# Nanobody design against a putative quinol monooxygenase

The target is a putative quinol monooxygenase from Aquipuribacter, or possibly one domain of it.

Target sequence: MTDPSTAPAGPSQSVVLVVEFTARPDTVDELRERLLELTRLTRSEDGCLRYDLHTDAHDPLRLVFVEEWATAEAHAAHDRTPWVGSFREHRARLLAEDGLRRLDLARLEP

Starting nanobody: QVQLVESGGGLVQVGGSLRLSCVVSGSIPDSFSTGWYRQAPGKRREMVADILSSGRAFYAGSVKGRFTISRDNAKKTSYLQMNNVKPEDTGVYYCRLITRDGYWGQGTQVTVSS

Predicted starting complex, target first:
Amino acid sequence: MTDPSTAPAGPSQSVVLVVEFTARPDTVDELRERLLELTRLTRSEDGCLRYDLHTDAHDPLRLVFVEEWATAEAHAAHDRTPWVGSFREHRARLLAEDGLRRLDLARLEP
Amino acid sequence: QVQLVESGGGLVQVGGSLRLSCVVSGSIPDSFSTGWYRQAPGKRREMVADILSSGRAFYAGSVKGRFTISRDNAKKTSYLQMNNVKPEDTGVYYCRLITRDGYWGQGTQVTVSS
Repeated sequence: MTDPSTAPAGPSQSVVLVVEFTARPDTVDELRERLLELTRLTRSEDGCLRYDLHTDAHDPLRLVFVEEWATAEAHAAHDRTPWVGSFREHRARLLAEDGLRRLDLARLEP
Repeated sequence: QVQLVESGGGLVQVGGSLRLSCVVSGSIPDSFSTGWYRQAPGKRREMVADILSSGRAFYAGSVKGRFTISRDNAKKTSYLQMNNVKPEDTGVYYCRLITRDGYWGQGTQVTVSS
């Protein structure tokens, strides 16, 4: 087996991301419930290491996923599931303008 | 194998009521999330109502206050009660089941006449 420290970055590396949603005041309850449903369905997927929904302690309109996937392939498969597709059908009407932000994280070492 | 069977469609007069049913057969959880969608001729399919696995229900603005979605977990059945129907409610109504796999019924026609 090759030394992992010399392997090129590739799709089998874990994927860590943060997805932020900003609702409107009249839609935040629905967005929260739909994201909680998404959470329940997603946690059963192969390769889902973390899928945790949070609210911003200082902005109740902001809901945040912290996600970790075993591989880029696992995350891509998640992106194609029926429940992600179903959520995306509702997403535009539930979000404030520019209310979606995604951070793809790369770990820094000291 | 999961199957969705809608029923209860038909002709209804403006201001009237109609109840649609969606029976889910096959191996699914005792509670499930379902949605009702509709498509009028020449229009895109649109969401009408959803009931989530939690029991929370959500509605399109055009039907809120007039339609009610409900669920009977023992019968694995979702209902759409349509009250005070309007001509714009005419269309084919589809039941949708959201699980690890997505399923659609074949649709049931609702026609609102004056």

Numbering is sequential along each chain and follows no antibody scheme. The target site is helical, mixing charged residues (including E30, E33, R34, E37, R40 and E89) with nonpolar ones (L38, L41, P82 and W83). The nanobody's CDR2 loop faces the stretch from E30 to E37, CDR1 lies by E37, and CDR3 reaches S44, W83 and E89.

All structures and outcomes are computed rather than measured, with each mutation's effect inferred from a predicted interface. Mutations are always in the binder, and each variant is built on and compared with the best so far, called the working design.

## 1. Positions 50 and 96

The predicted verdict on D to L at position 50 with R to H at position 96 is greatly reduced binding. Binder D50 originally forms a salt bridge with target R34 and a hydrogen bond with target H90, while binder R96 pairs with target E89. Losing these charge pairs is a plausible cause, but the variant cannot be placed reliably on the target.

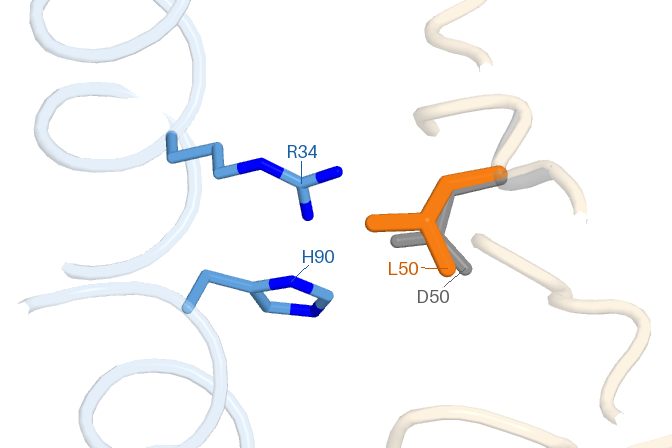
D to L at position 50, overlaid on the earlier pose, with the old side chain gray, the new one orange, and target R34 and H90 blue. The close-ups each come from a single predicted structure, whose polar contacts are dashed; the description keeps to bonds found in a majority of the models.

## 2. Position 52

L to D at position 52 is predicted to reduce affinity sharply. The leucine rests against target E33, R34 and E37. The variant's pose is uncertain, but aspartate probably offers too little nonpolar surface and brings negative charge near the glutamates.

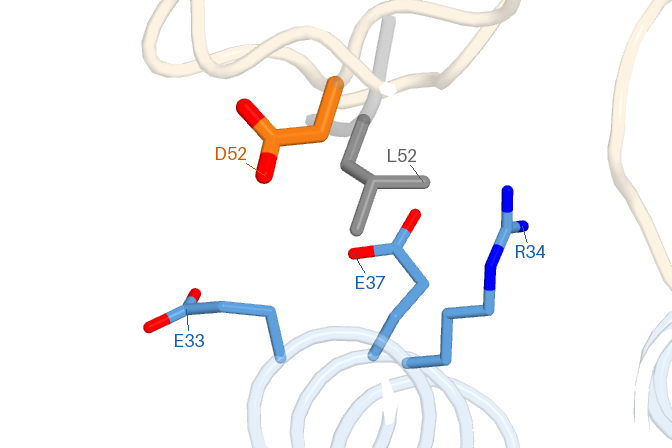
L to D at position 52, overlaid on the earlier pose beside target E33, R34 and E37.

## 3. Position 102

Consider G to Y at position 102: the prediction is enhanced binding. Glycine only grazes target P82, whereas tyrosine lies against it and hydrogen bonds to the target backbone at P82 and S86. Binder R96 also gains a hydrogen bond to target S86. A side chain here seems to extend the CDR3 footprint, and this variant becomes the working design.

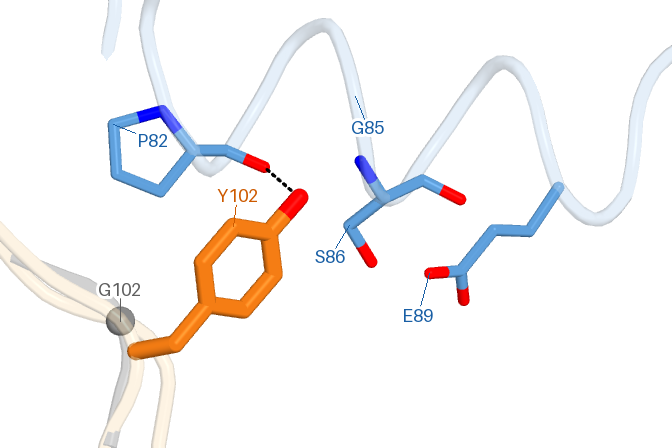
G to Y at position 102, with target P82, G85, S86 and E89.

## 4. Positions 31 and 99

S to I at position 31 with T to S at position 99 is a predicted gain for binding, and both are carried forward. Neither new residue makes much contact. However, binder F32 now settles against target E37, L38 and L41, which may outweigh the lost contacts of binder S33, R96 and I98 with target E37, S86 and W83, respectively. The benefit looks indirect and cannot be assigned to either mutation.

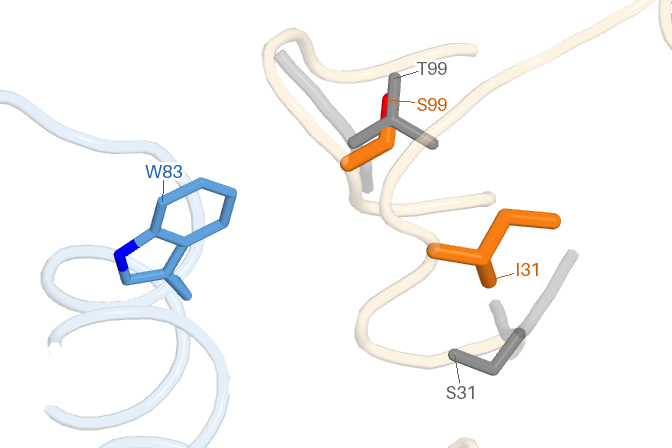
S to I at position 31 and T to S at position 99, with target W83 and the old binder overlaid on the new pose.

## 5. Positions 32 and 100

For F to M at position 32 with R to G at position 100, the computed verdict is much weaker binding. Binder F32 covers target E37, L38, L41 and W83, but methionine only brushes E37. Glycine gives up most of the arginine's contact with target W83. Together, the mutations probably leave this nonpolar patch poorly covered.

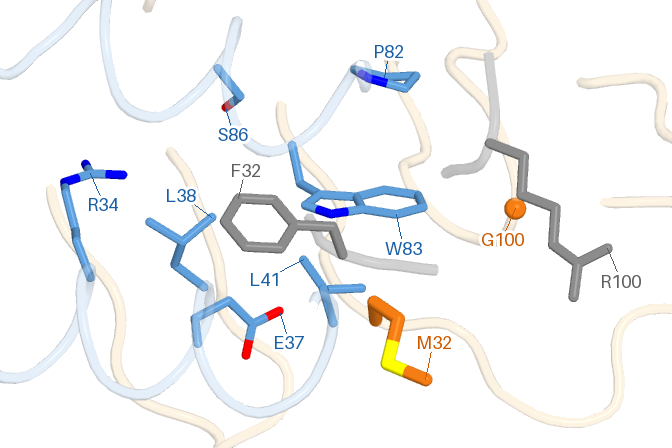
F to M at position 32 and R to G at position 100, near target E37, L38, L41 and W83.

## 6. Positions 54 and 101

S to W at position 54 with D to L at position 101 is expected to lower affinity greatly. Serine hardly reaches target E37, while tryptophan contacts target E33, L36, E37 and R40 and hydrogen bonds to E33. Position 101 stays peripheral. Yet binder F32 loses target E37 and L38, and binder L52 loses target R34, so the added bulk may disturb existing packing.

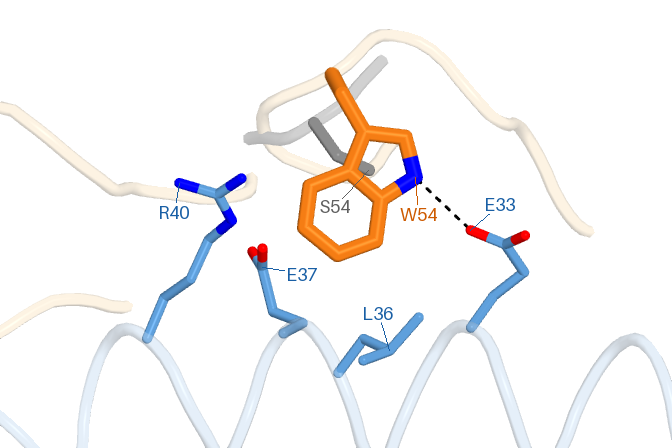
S to W at position 54, with target E33, L36, E37 and R40.

## 7. Positions 52, 100 and 102

Take L to F at position 52, R to G at position 100 and Y to S at position 102: the prediction is far weaker binding. Phenylalanine keeps target E37 but loses E33 and R34, glycine gives up target W83, and serine has no stable partner in place of target P82. Binder F32 also loses contacts, leaving several possible causes.

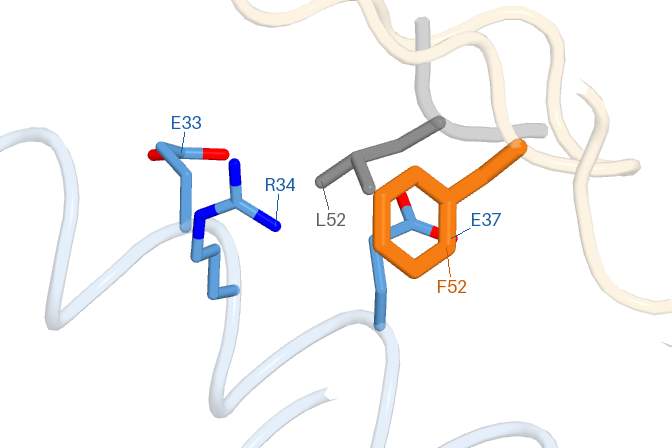
L to F at position 52, with target E33, R34 and E37.

## 8. Position 102

Y to D at position 102 is roughly binding-neutral in the prediction, so the working design keeps tyrosine. Aspartate still rests against target P82, without the backbone hydrogen bond. Binder F32 loses packing while binder I31 gains it against target R40 and L41, perhaps in compensation. The aromatic ring at 102 appears dispensable.

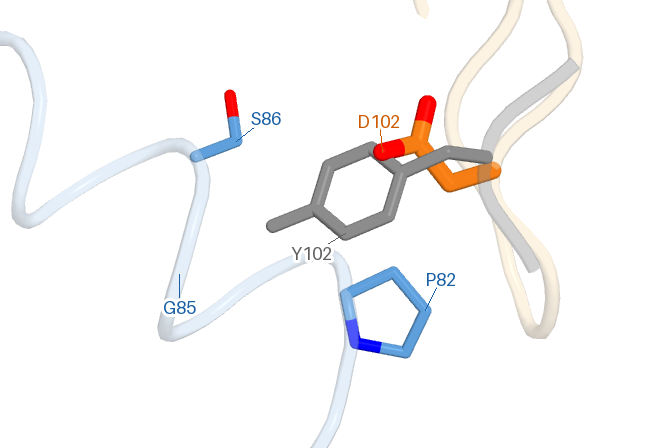
Y to D at position 102, with target P82, G85 and S86.

## 9. Positions 32, 96 and 102

The modelled verdict on F to R at position 32, R to K at position 96 and Y to R at position 102 is greatly reduced binding. Lysine preserves the salt bridge to target E89, and binder R102 leaves target P82 to join it. Binder R32 retains only target L41 from the phenylalanine's patch. Extra charge pairing apparently cannot replace the lost packing.

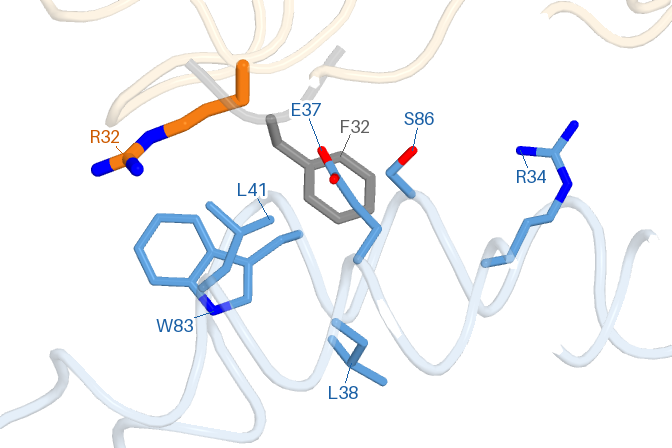
F to R at position 32, near target E37, L38, L41 and W83.

## 10. Positions 31 and 96

I to G at position 31 with R to Y at position 96 is predicted to cut affinity steeply. Glycine gains a backbone hydrogen bond to target R40, where isoleucine made only slight contacts nearby, but tyrosine loses the salt bridge to target E89. The pose also shifts and binder F32 loses much of its packing, so either mutation could be responsible.

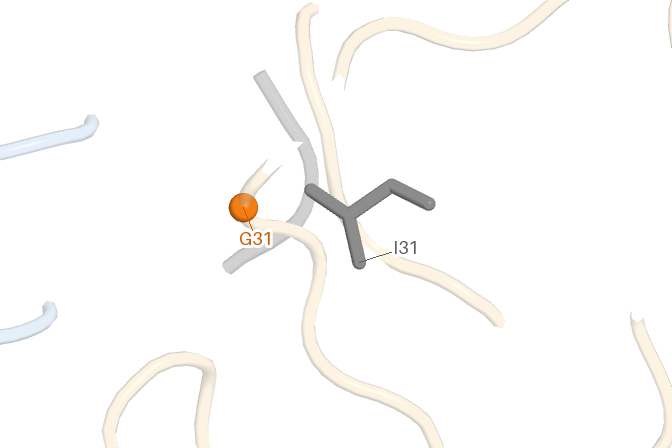
I to G at position 31, with the old binder overlaid on the new pose and no target residue close enough to draw.

## 11. Positions 52 and 58

Now take L to P at position 52 with F to T at position 58: predicted binding falls greatly. The original side chains together cover target E30, E33, R34 and E37. No reliable pose emerges, but both replacements offer less nonpolar surface, and proline may distort CDR2.

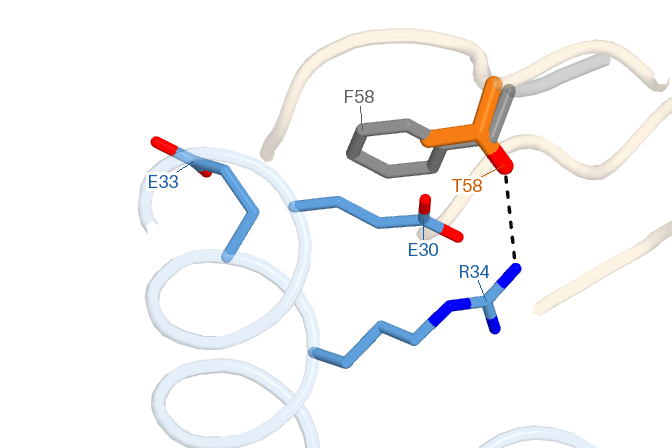
F to T at position 58, with target E30, E33 and R34.

## 12. Positions 54 and 100

S to Y at position 54 with R to W at position 100 is a predicted loss for binding. Tyrosine adds contact with target R40, and tryptophan keeps the arginine's contact with target W83. Binder F32 nevertheless loses target E37 and L38, as in variant 6, again suggesting a cost to bulk at position 54.

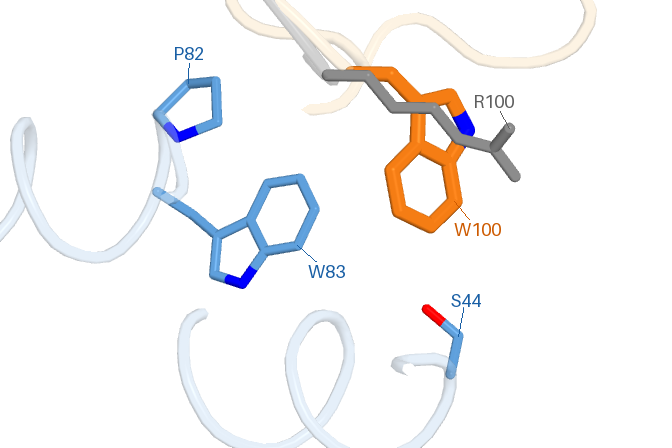
R to W at position 100, with target S44, P82 and W83.

## 13. Position 58

The computed verdict on F to D at position 58 is much weaker binding. The ring lies across target E30, E33 and R34. Aspartate instead hydrogen bonds to target H90 and pairs with target R93, but sits near the negative target E30. Repulsion and lost packing probably outweigh the new polar contacts.

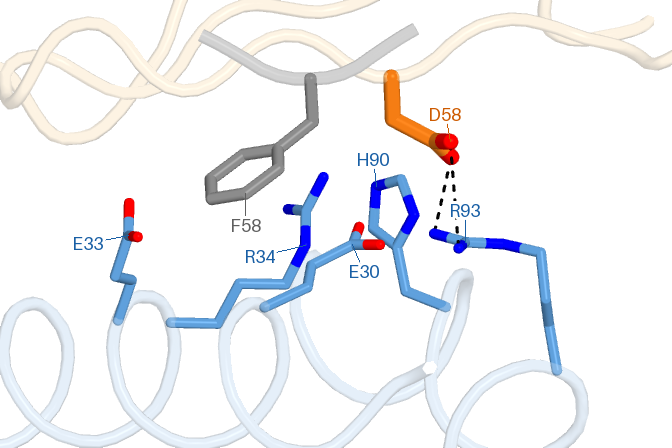
F to D at position 58, with target E30, E33, R34, H90 and R93.

## 14. Positions 32, 101 and 102

F to L at position 32, D to M at position 101 and Y to D at position 102 are together predicted to enhance affinity, and all enter the working design. Leucine keeps target E37, L41 and W83, aspartate keeps target P82, and position 101 remains marginal. Binder D30, S54 and I98 gain packing against target W83, E37 and S86, respectively. The mutation at 102 was about neutral alone, so the gain presumably involves one or both of the others.

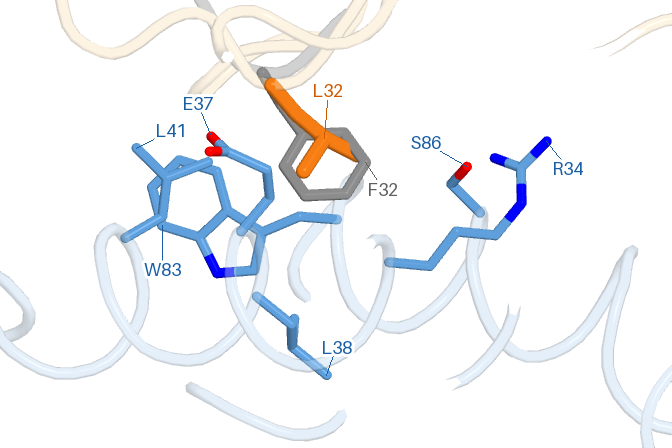
F to L at position 32, near target E37, L38, L41 and W83.

## 15. Positions 30 and 56

Consider D to R at position 30 with R to E at position 56: the prediction is far weaker binding. Binder R30 only skims target W83, where aspartate sat closely. Binder R56 forms salt bridges with target D29 and E33, and glutamate replaces these with a like charge beside E33, a likely penalty.

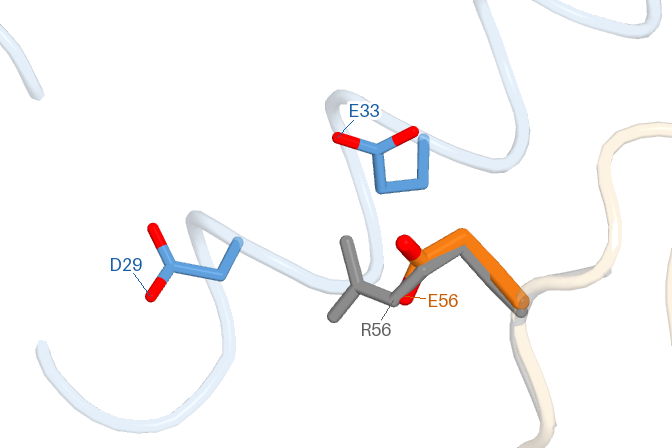
R to E at position 56, with target D29 and E33.

## 16. Positions 31 and 102

I to R at position 31 with D to V at position 102 is a large predicted loss for binding. Valine maintains contact with target P82, but position 31 loses its backbone hydrogen bond to target R40. Binder D30 and L32 both lose their packing against target W83, suggesting that CDR1 is unseated.

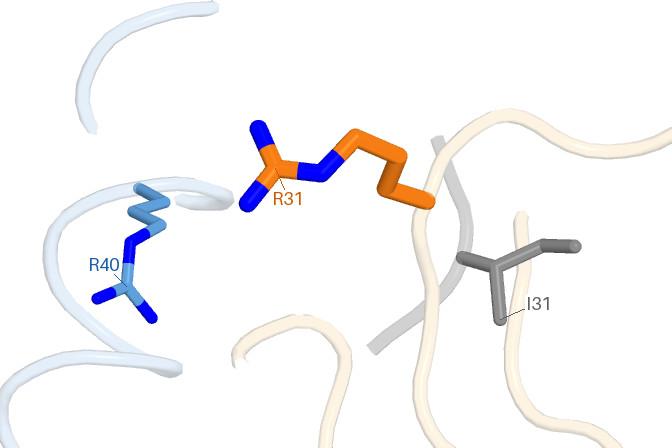
I to R at position 31 near target R40, with the old binder overlaid on the new pose.

## 17. Positions 56, 99 and 100

For R to I at position 56, S to T at position 99 and R to G at position 100, the predicted verdict is greatly reduced binding. Isoleucine still touches target E33 but cannot form salt bridges, and glycine loses the hydrogen bonds to target S44 and most contact with target W83. Position 99 changes little, so the missing arginines are the likelier cause.

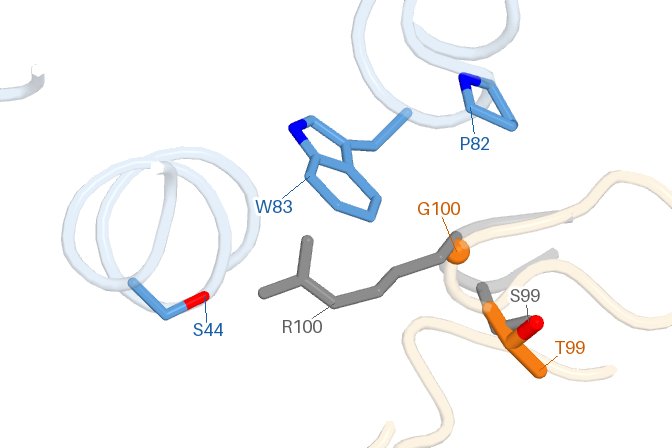
R to G at position 100 and S to T at position 99, with target S44, P82 and W83.

## The final design and what the target wants

Variant 14 is the best overall and is predicted to bind far better than the start. Its new residues are I31, L32, S99, M101 and D102.

Final sequence: QVQLVESGGGLVQVGGSLRLSCVVSGSIPDILSTGWYRQAPGKRREMVADILSSGRAFYAGSVKGRFTISRDNAKKTSYLQMNNVKPEDTGVYYCRLISRMDYWGQGTQVTVSS

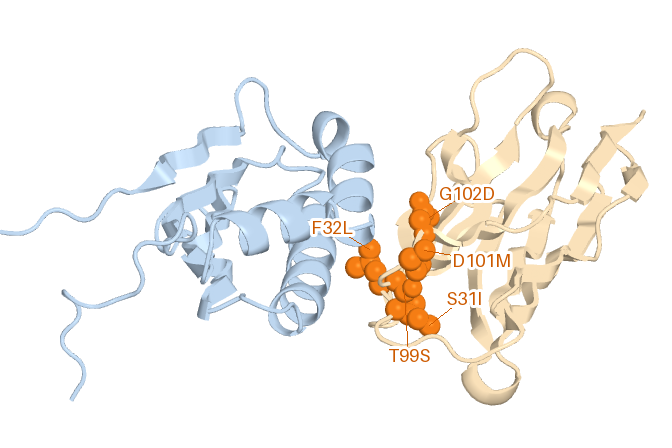
The final complex, with the target pale blue, the binder pale orange and side chains that differ from the start as orange spheres.

The predictions favor nonpolar packing flanked by complementary charges. The clearest evidence is for binder L52 and F58, where aspartate alone is very costly in predicted binding. Leucine or phenylalanine at binder position 32 suits the patch around target L41 and W83, while tyrosine or aspartate at position 102 reaches target P82.

Evidence for the polar contacts comes from combined mutations and is less direct. It favors keeping binder D50 opposite target R34, binder R56 opposite target D29 and E33, binder R96 opposite target E89, and binder R100 against target S44 and W83. The predictions disfavor acids facing the target's acidic stretch and, more tentatively, large aromatics at position 54, arginine at positions 30 to 32 and glycine at position 100. They give little reward to new contacts that come at the expense of established packing.